# A minibinder against a DUF5615 domain-containing protein

The target was a DUF5615 domain-containing protein, possibly a single domain of a longer chain. Its site comprised a strand available for backbone pairing, together with neighbouring helices and loops.

Target sequence: MALAYYFDVHIPRAIKNGLLLKGIDVLTSQDDDTSLLSDFEILKRATEKNRVMVSFDDDLLSIAANLISKGDKFGGLIYAHPMRITIGKCVKDLELIALSLLPDEMKNQIIFLPLKSDV

Starting binder, 66 residues: MTKEEYIELAKEYAKIISKNGKGSLYIFFSKNGPSIMFTNDEEAKEKQKKIFEELLGEVTEYEIKI

Predicted starting complex, target first:
């Protein structure tokens, strides 16, 4: 069963649309009416929904790293810097992860995109 | 990106993480390109390394302690 994702408000809609066309389940903060929640609350919300958080936000990266350091559980984070990844590459990598990893394999971890460099 | 450029990118991530986190950033270098993760749990690292080996081919591990 493929992973399901939770996107923060900053992820471009083109990435969501690219994944939906590939049959990957994506919920956004906009869809879930959580656009005003704090970064910690959004991470908790994604975990409650059995979804892996996807974010371009350094503050979310810092919060997730703190949770890992304290041994606090969450559903995992996939992080990318928006200036270091294209929309197409982001869609490809998220598809690969969703089809290749189980939810338990993503728990309590941070994976950084891009997974693979073309250079 | 060269291996050295990826290590510098991981050090940038380490600066962000070090504000409130402890653990290690791991780079798994392979012929199909690197991947980066953060964890403080050796078992989690070994499990993820095996997953990346299946996805990307044989990997060489580099660690940045935080």
């Amino acid at each position: 069963m493929a992973l399901a994702y939770y996107f923060d408000v900053h992820i471009p809609r083109a990435i969501k649309n690219g994944l939906l066309l590939k049959g990957i389940d994506v919920l956004t903060s906009q869809d879930d009416d959580t656009s005003l929640l704090s970064d910690f609350e959004i991470l908790k919300r994604a975990t409650e929904k059995n979804r892996v958080m996807v974010s371009f936000d350094d503050d979310l990266l810092s919060i997730a790293a703190n949770l890992i350091s304290k041994g606090d559980k969450f559903g995992g984070l996939i992080y990318a810097h928006p200036m270091r990844i294209t929309i197409g590459k982001c869609v490809k990598d998220l598809e690969l992860i969703a089809l290749s990893l189980l939810p338990d394999e993503m728990k309590n971890q941070i994976i950084f995109l891009p997974l693979k460099s073309d250079v | 990106m060269t291996k050295e450029e990826y290590i510098e990118l991981a050090k940038e991530y380490a600066k962000i993480i070090s504000k409130n986190g402890k653990g290690s950033l791991y780079i798994f270098f392979s012929k199909n390109g690197p991947s980066i993760m953060f964890t403080n749990d050796e078992e989690a690292k070994e499990k993820q390394k095996k997953i990346f080996e299946e996805l990307l081919g044989e990997v060489t591990e580099y660690e940045i302690k935080i």

All structures and binding outcomes described here were computed, and none was measured. Each trial made replacements in the current lead, the best binder up to that point.

## The first helix and the pairing strand

The first trial, p.Tyr13Arg, replaced a first-helix ring that lay against target Tyr79 and Phe112. Prediction placed it far below the current lead. No reliable pose emerged, suggesting that a flexible cation was a poor substitute in this aromatic cluster.

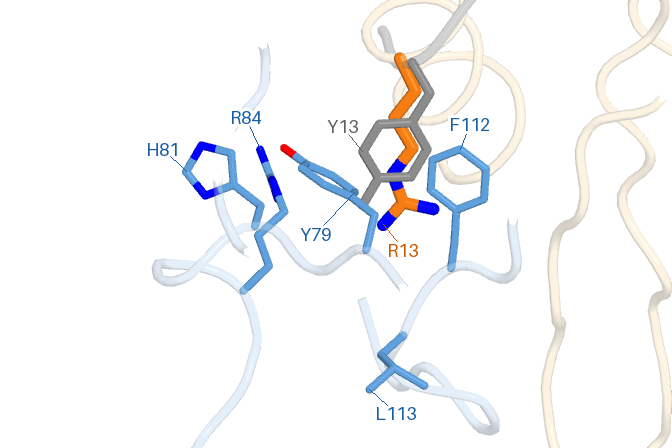
The p.Tyr13Arg site, with the old side chain gray, the new one orange, and target residues, including Tyr79 and Phe112, blue. Each close-up shows one of several predicted models, with close polar atoms joined by dashes; the discussion ignores those that don't recur across predictions.

On the binder's second strand, p.Phe38Ser altered a residue that touched target Ala65, Ile68 and Ile110 and paired with the Ile110 backbone. It rendered the modelled binder far less sticky. The pose became uncertain, probably because serine could not fill the hydrophobic patch.

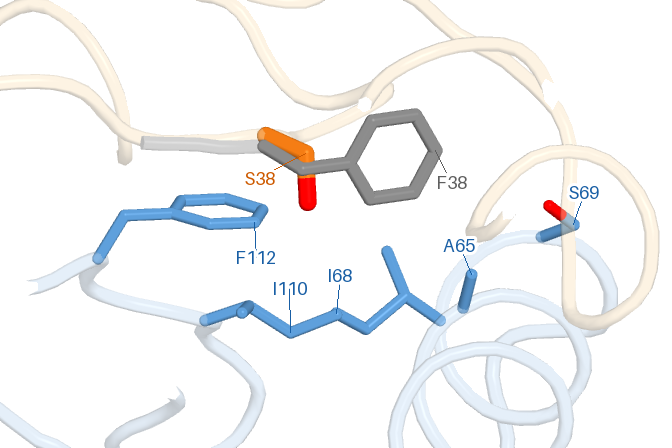
Replacement p.Phe38Ser, overlaid on the earlier pose, with target Ala65, Ile68 and Ile110.

The combination p.Tyr13Phe/p.Ile17Val/p.Asn40Asp/p.Ile51Ala changed residues that met, respectively, target Tyr79 and Phe112, Leu61 and Ala65, the Ile68 and Ser69 backbone, and Leu101 and Glu105. It left the predicted hold far looser. No dependable pose resulted, and no single replacement could be blamed.

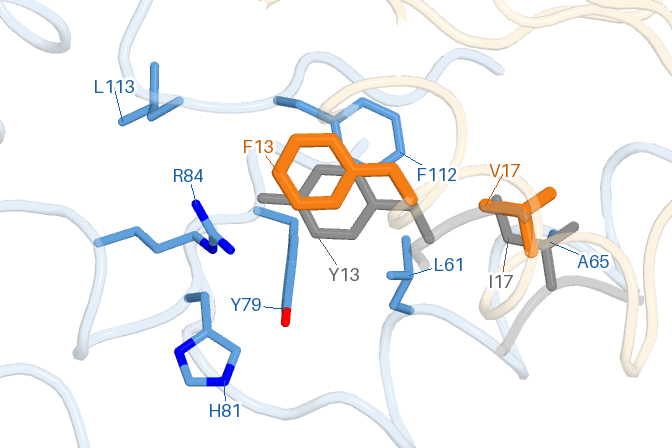
Replacements p.Tyr13Phe/p.Ile17Val with target Leu61, Ala65, Tyr79 and Phe112.

Replacement p.Ile16Val shortened a first-helix side chain resting on target Asp58 and Leu61. The variant was a comparable predicted hit to the current lead and was not kept. Valine retained both contacts, so the extra carbon appeared dispensable.

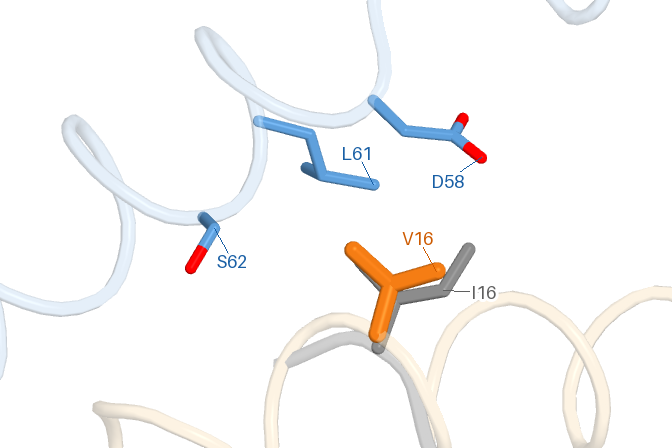
Replacement p.Ile16Val beside target Asp58 and Leu61.

## Both helices and the strand

In the binder's second helix, p.Leu55Ala trimmed a side chain that leaned on target Ser100. Computation ranked it below the current lead. Alanine scarcely reached Ser100, implying that leucine's length supplied useful packing.

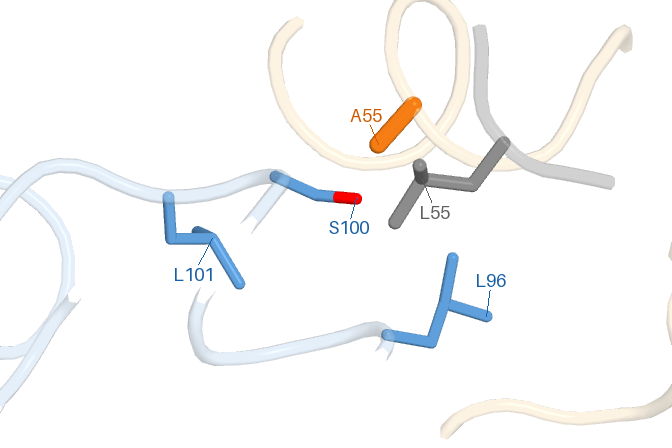
Replacement p.Leu55Ala with target Leu96, Ser100 and Leu101.

Replacement p.Met37Arg put a charge where the pairing strand lay against target Gln109. It made the binder less sticky in the model. Without a trustworthy pose, the contacts offered no explanation.

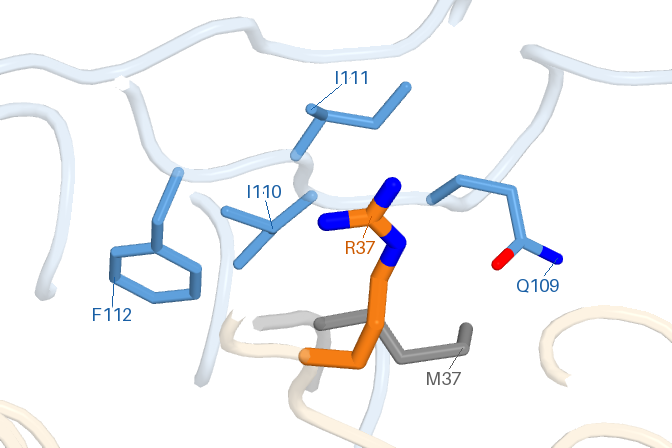
Replacement p.Met37Arg alongside target Gln109 to Phe112.

In p.Tyr13Arg/p.Ser35Gly/p.Lys47Leu/p.Ile51Leu, the aromatic cluster changed along with residues that grazed target Leu115, grazed Asp104 and Glu105, and covered Leu101 and Glu105, respectively. The computed hold became looser. Binder Arg13 touched target Phe112 and hydrogen-bonded to the Leu113 backbone, while binder Leu47 took over the Glu105 contact. Packing against target Tyr79 vanished, one plausible cost among several.

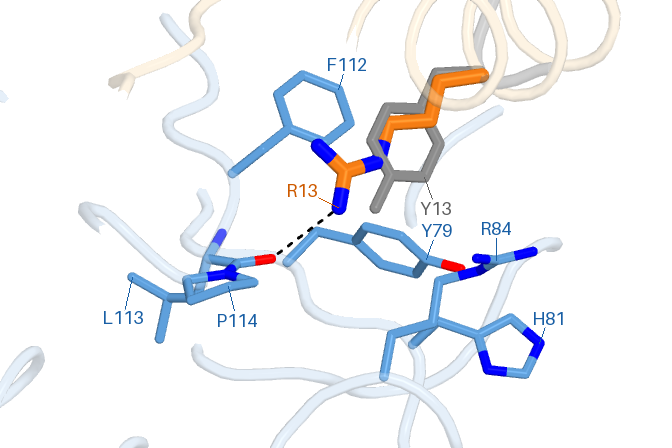
Replacement p.Tyr13Arg with target Tyr79, Phe112 and Leu113.

Replacement p.Ile16Tyr enlarged the side chain over target Asp58 and Leu61. This binder was predicted to be a weaker hit. Tyrosine kept both contacts, reached target Ser62 and hydrogen-bonded to the Asp58 backbone. These gains did not explain the decline, although the position may suit compact aliphatic groups better.

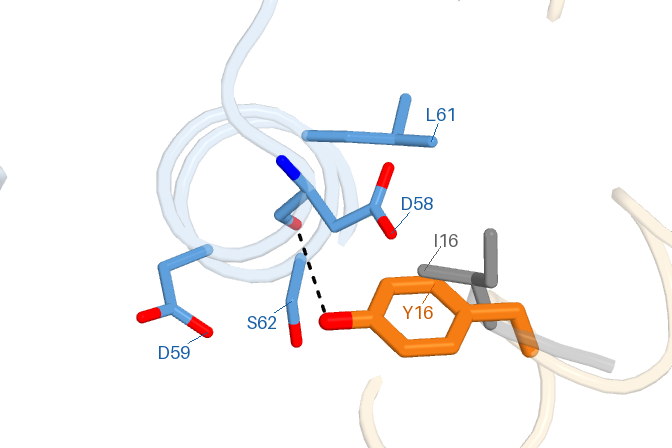
Replacement p.Ile16Tyr with target Asp58, Leu61 and Ser62.

## Along the target helix

The set p.Gly21Leu/p.Ser35Thr/p.Phe38Asn/p.Leu55Gly altered light contacts with target Ala65, Ser69 and Leu115, the ring on Ala65, Ile68 and Ile110, and the packing at Ser100. Prediction put it far below the current lead. No pose could be assigned confidently. Losing binder Phe38 may have sufficed, but this trial did not isolate it.

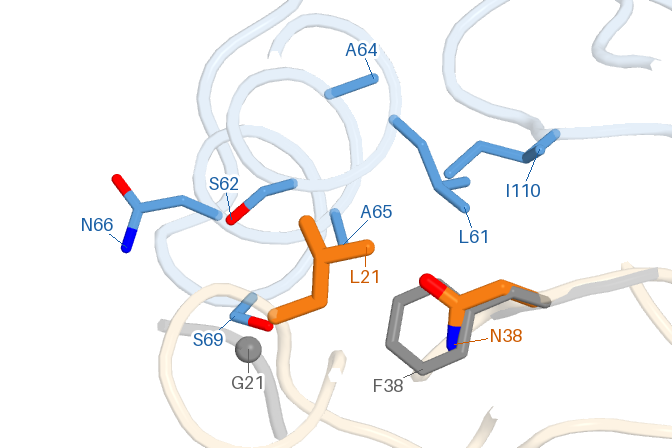
Replacements p.Gly21Leu/p.Phe38Asn, overlaid on the earlier pose, with target Ala65, Ser69 and Ile110.

Replacement p.Ile17Glu introduced an acid where the first helix met target Leu61 and Ala65. The modelled binder became far less sticky. Its placement was uncertain, plausibly because burying a carboxylate against nonpolar side chains strips away water without supplying a partner.

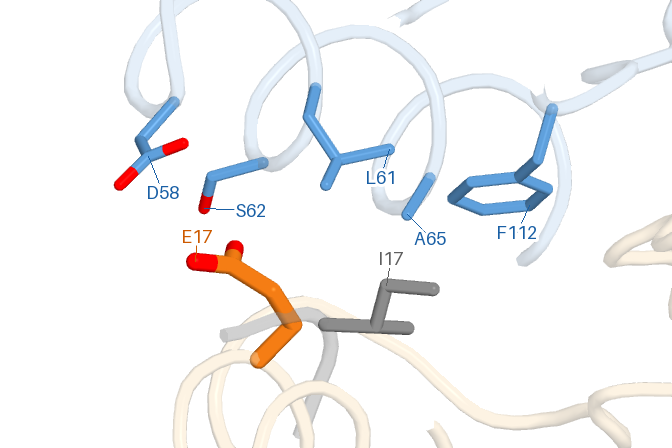
Replacement p.Ile17Glu, overlaid on the earlier pose, with target Leu61 and Ala65.

In the following loop, p.Gly21Asn added a side chain where glycine had brushed target Ala65 and Ser69. It loosened the expected hold. Asparagine hydrogen-bonded to target Asn66, but binder Asn20 and Lys22 lost their backbone bonds to Asn66 and Ser69. Glycine probably permitted the turn those bonds required.

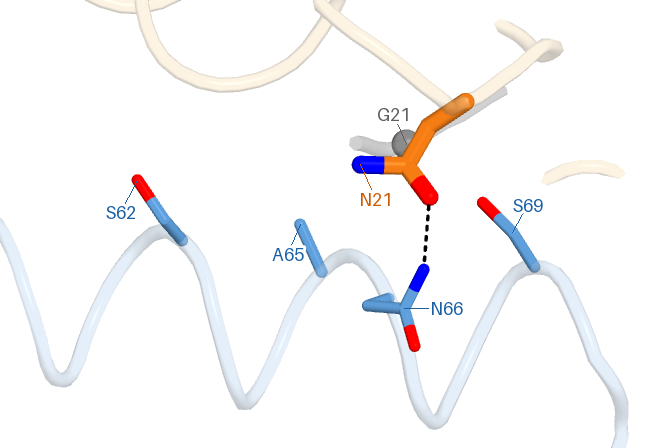
Replacement p.Gly21Asn near target Asn66 and Ser69.

## The target strand and its tail

Early in the first helix, p.Tyr6Asp replaced a ring that skimmed target Pro114, Lys116 and Ser117. The variant was a stronger predicted hit and became the current lead. Aspartate made no persistent contact, so the cause was unclear, though longer-range attraction to Lys116 was possible.

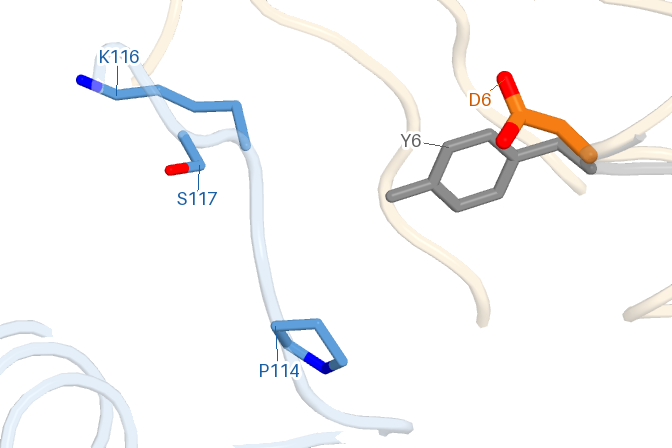
Replacement p.Tyr6Asp with target Pro114, Lys116 and Ser117.

Replacement p.Ile36Met changed a strand residue that met target Phe112 through both backbone pairing and packing. Computation placed it above the current lead, and it was carried forward. Both interactions persisted, and binder Ser35 gained packing against target Leu115. The unbranched side chain may have let the strands settle together.

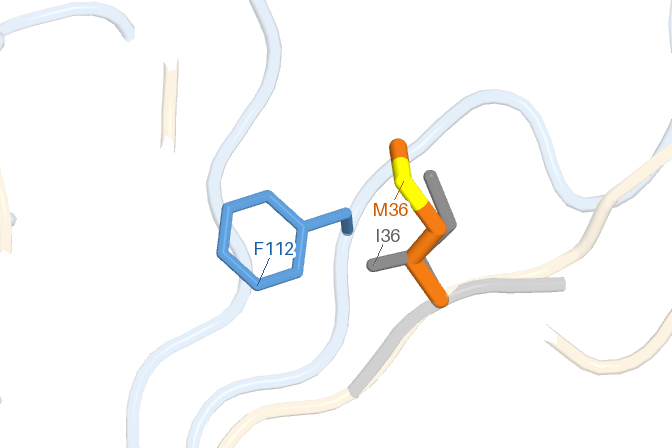
Replacement p.Ile36Met beside target Phe112.

On the same strand, p.Pro34Val replaced a proline in glancing contact with target Pro114 to Ser117. It rendered the modelled binder less sticky. Valine, which has the amide hydrogen that proline lacks, formed a backbone bond with target Leu115. However, binder Ser35 lost its own bond to Leu115, and binder Asn20 and Asn32 lost interactions with target Ser62 and Lys116, perhaps outweighing the gain.

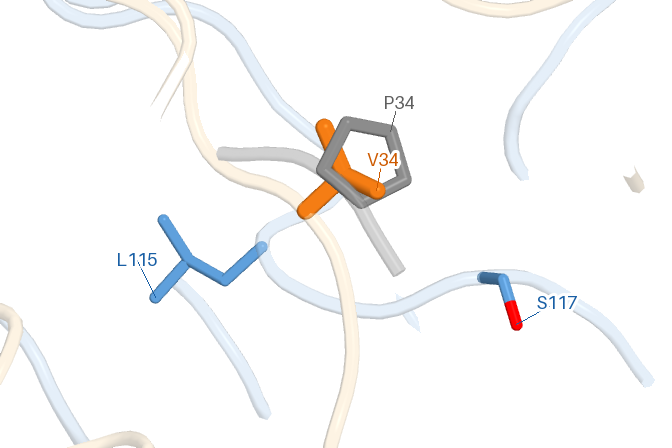
Replacement p.Pro34Val with target Leu115 and Ser117.

Replacement p.Phe38Trp enlarged the ring on target Ala65, Ile68 and Ile110. It left the predicted hold far looser. Tryptophan kept the local contacts, but binder Ser35 and Gln48 lost hydrogen bonds to the target backbone at Leu115 and Glu105. The extra bulk probably shifted the wider interface.

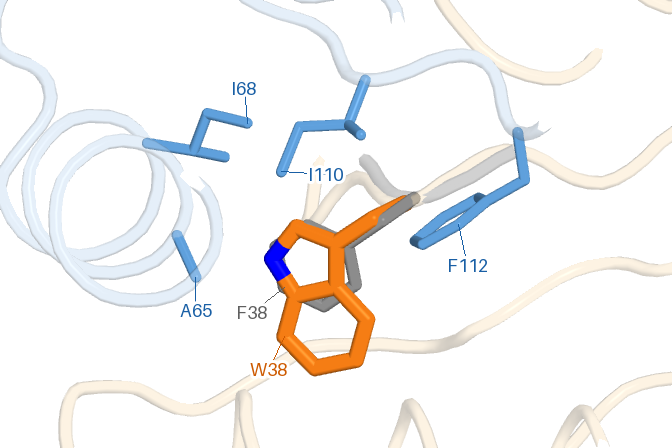
Replacement p.Phe38Trp with target Ala65, Ile68 and Ile110.

## The charged rim and adjoining surfaces

Replacement p.Leu9Glu altered a first-helix residue lying against target Arg84. The result was a comparable computed hit, and the current lead stood. Glutamate kept the packing and formed a salt bridge with Arg84, which also hydrogen-bonded to binder Tyr13. The cost of desolvating the charges may have cancelled the benefit.

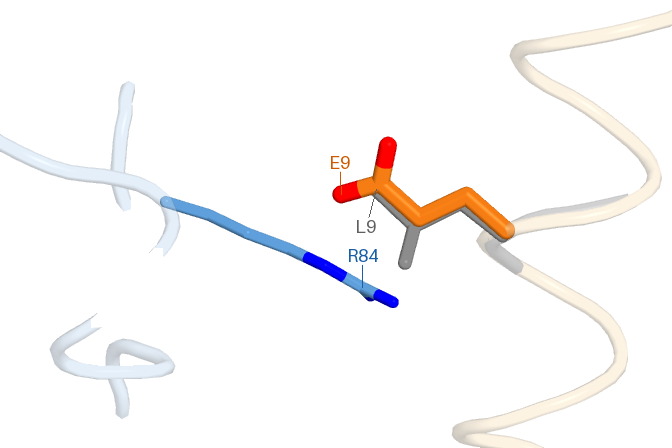
Replacement p.Leu9Glu beside target Arg84.

The combination p.Leu9Glu/p.Pro34Val/p.Leu56Phe/p.Thr60Glu revisited the residues facing target Arg84 and the tail, and also changed a second-helix leucine grazing target Leu115 and a third-strand threonine without lasting contacts. Prediction ranked it above the current lead, and all four replacements were kept.

Binder Glu9 bridged target Arg84 and Lys116, while binder Val34 now paired with the backbone of Lys116. Binder Phe56 spanned target Leu96, Leu115 and Ser117, and the glutamate at position 60 found no steady partner. Since neither p.Leu9Glu nor p.Pro34Val had helped alone, the new ring or cooperation around the tail seemed likely causes, though neither was isolated.

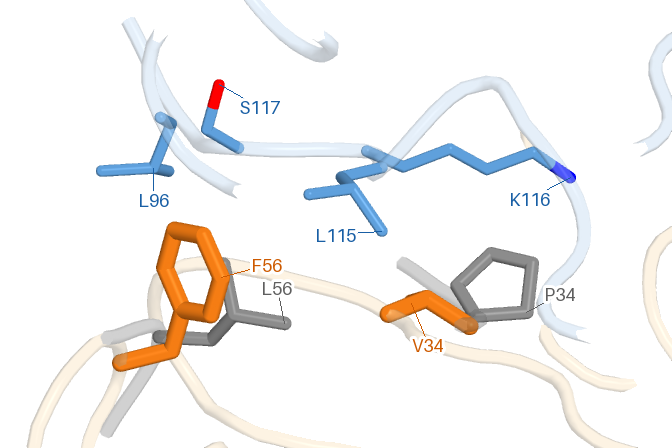
Replacements p.Pro34Val/p.Leu56Phe with target Leu96, Leu115, Lys116 and Ser117.

The set p.Glu9Leu/p.Tyr13Ile/p.Asn40Thr/p.Phe56Ser changed the binder's partners for, respectively, target Arg84 and Lys116, Tyr79 and Phe112, Ile68, and the Leu96 patch. It made the binder far less sticky in the model. The salt bridges from position 9, the Tyr79 contact and the hydrogen bond to Ile68 disappeared, and serine held no stable contact. The losses probably accumulated.

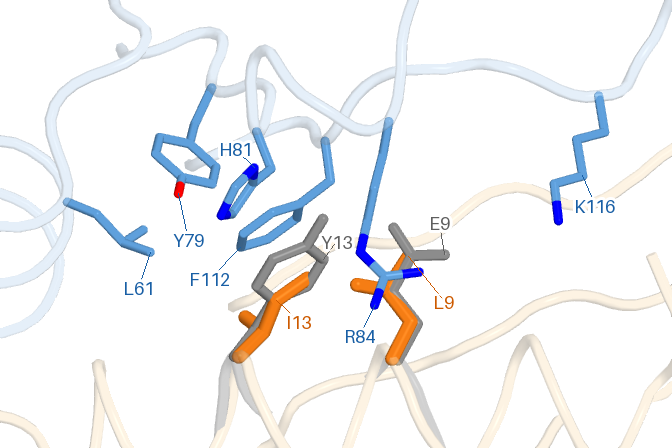
Replacements p.Glu9Leu/p.Tyr13Ile with target Tyr79, Arg84, Phe112 and Lys116.

Replacement p.Lys47Arg exchanged a second-helix residue that had no consistent target contact. It left the predicted hold about as it was and was not adopted. Arginine only brushed target Asp104 and Glu105, apparently too lightly to matter, and binder Gln48 lost its hydrogen bond to target Gln109.

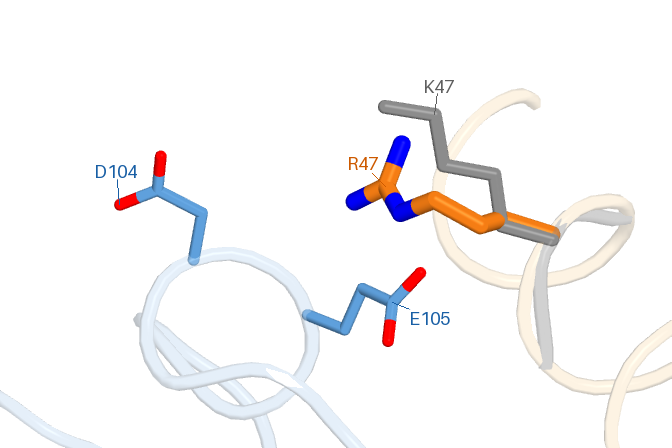
Replacement p.Lys47Arg near target Asp104 and Glu105.

## The interface as a whole

The best design carried p.Tyr6Asp/p.Leu9Glu/p.Pro34Val/p.Ile36Met/p.Leu56Phe/p.Thr60Glu. It ranked far above the starting binder in prediction, with a confidently modelled interface in which binder Asp6 now formed a salt bridge with target Lys116.

Final binder: MTKEEDIEEAKEYAKIISKNGKGSLYIFFSKNGVSMMFTNDEEAKEKQKKIFEELFGEVEEYEIKI

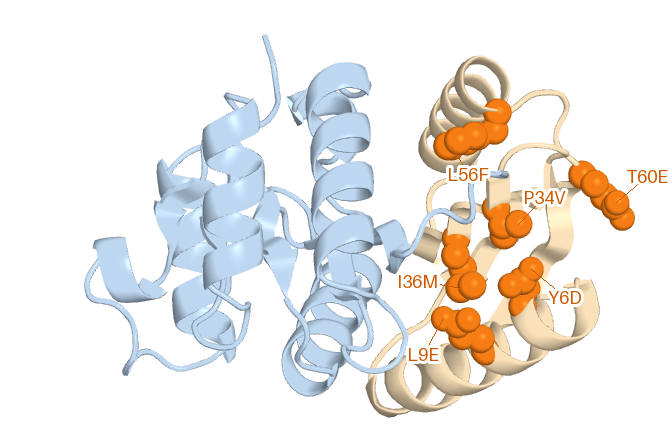
The final complex, with the target pale blue, the binder pale orange and the replaced side chains as orange spheres.

The predictions favored a binder strand paired with target Ile110 and Phe112 and surrounded by well-fitted nonpolar side chains. On the binder, this meant phenylalanine at 38, tyrosine at 13, isoleucine at 17, methionine at 36 and 37, leucine at 55, and isoleucine or valine at 16. Around target Arg84 and the tail, they favored aspartate at 6, with glutamate at 9, valine at 34 and phenylalanine at 56 supported only as part of a group.

They argued against introducing charge at 13, 17 or 37, making 38 either small and polar or bulkier, placing a large ring at 16, shortening 55, or giving up glycine at 21. An added hydrogen bond or salt bridge did not by itself ensure better predicted binding, particularly when existing backbone bonds were lost.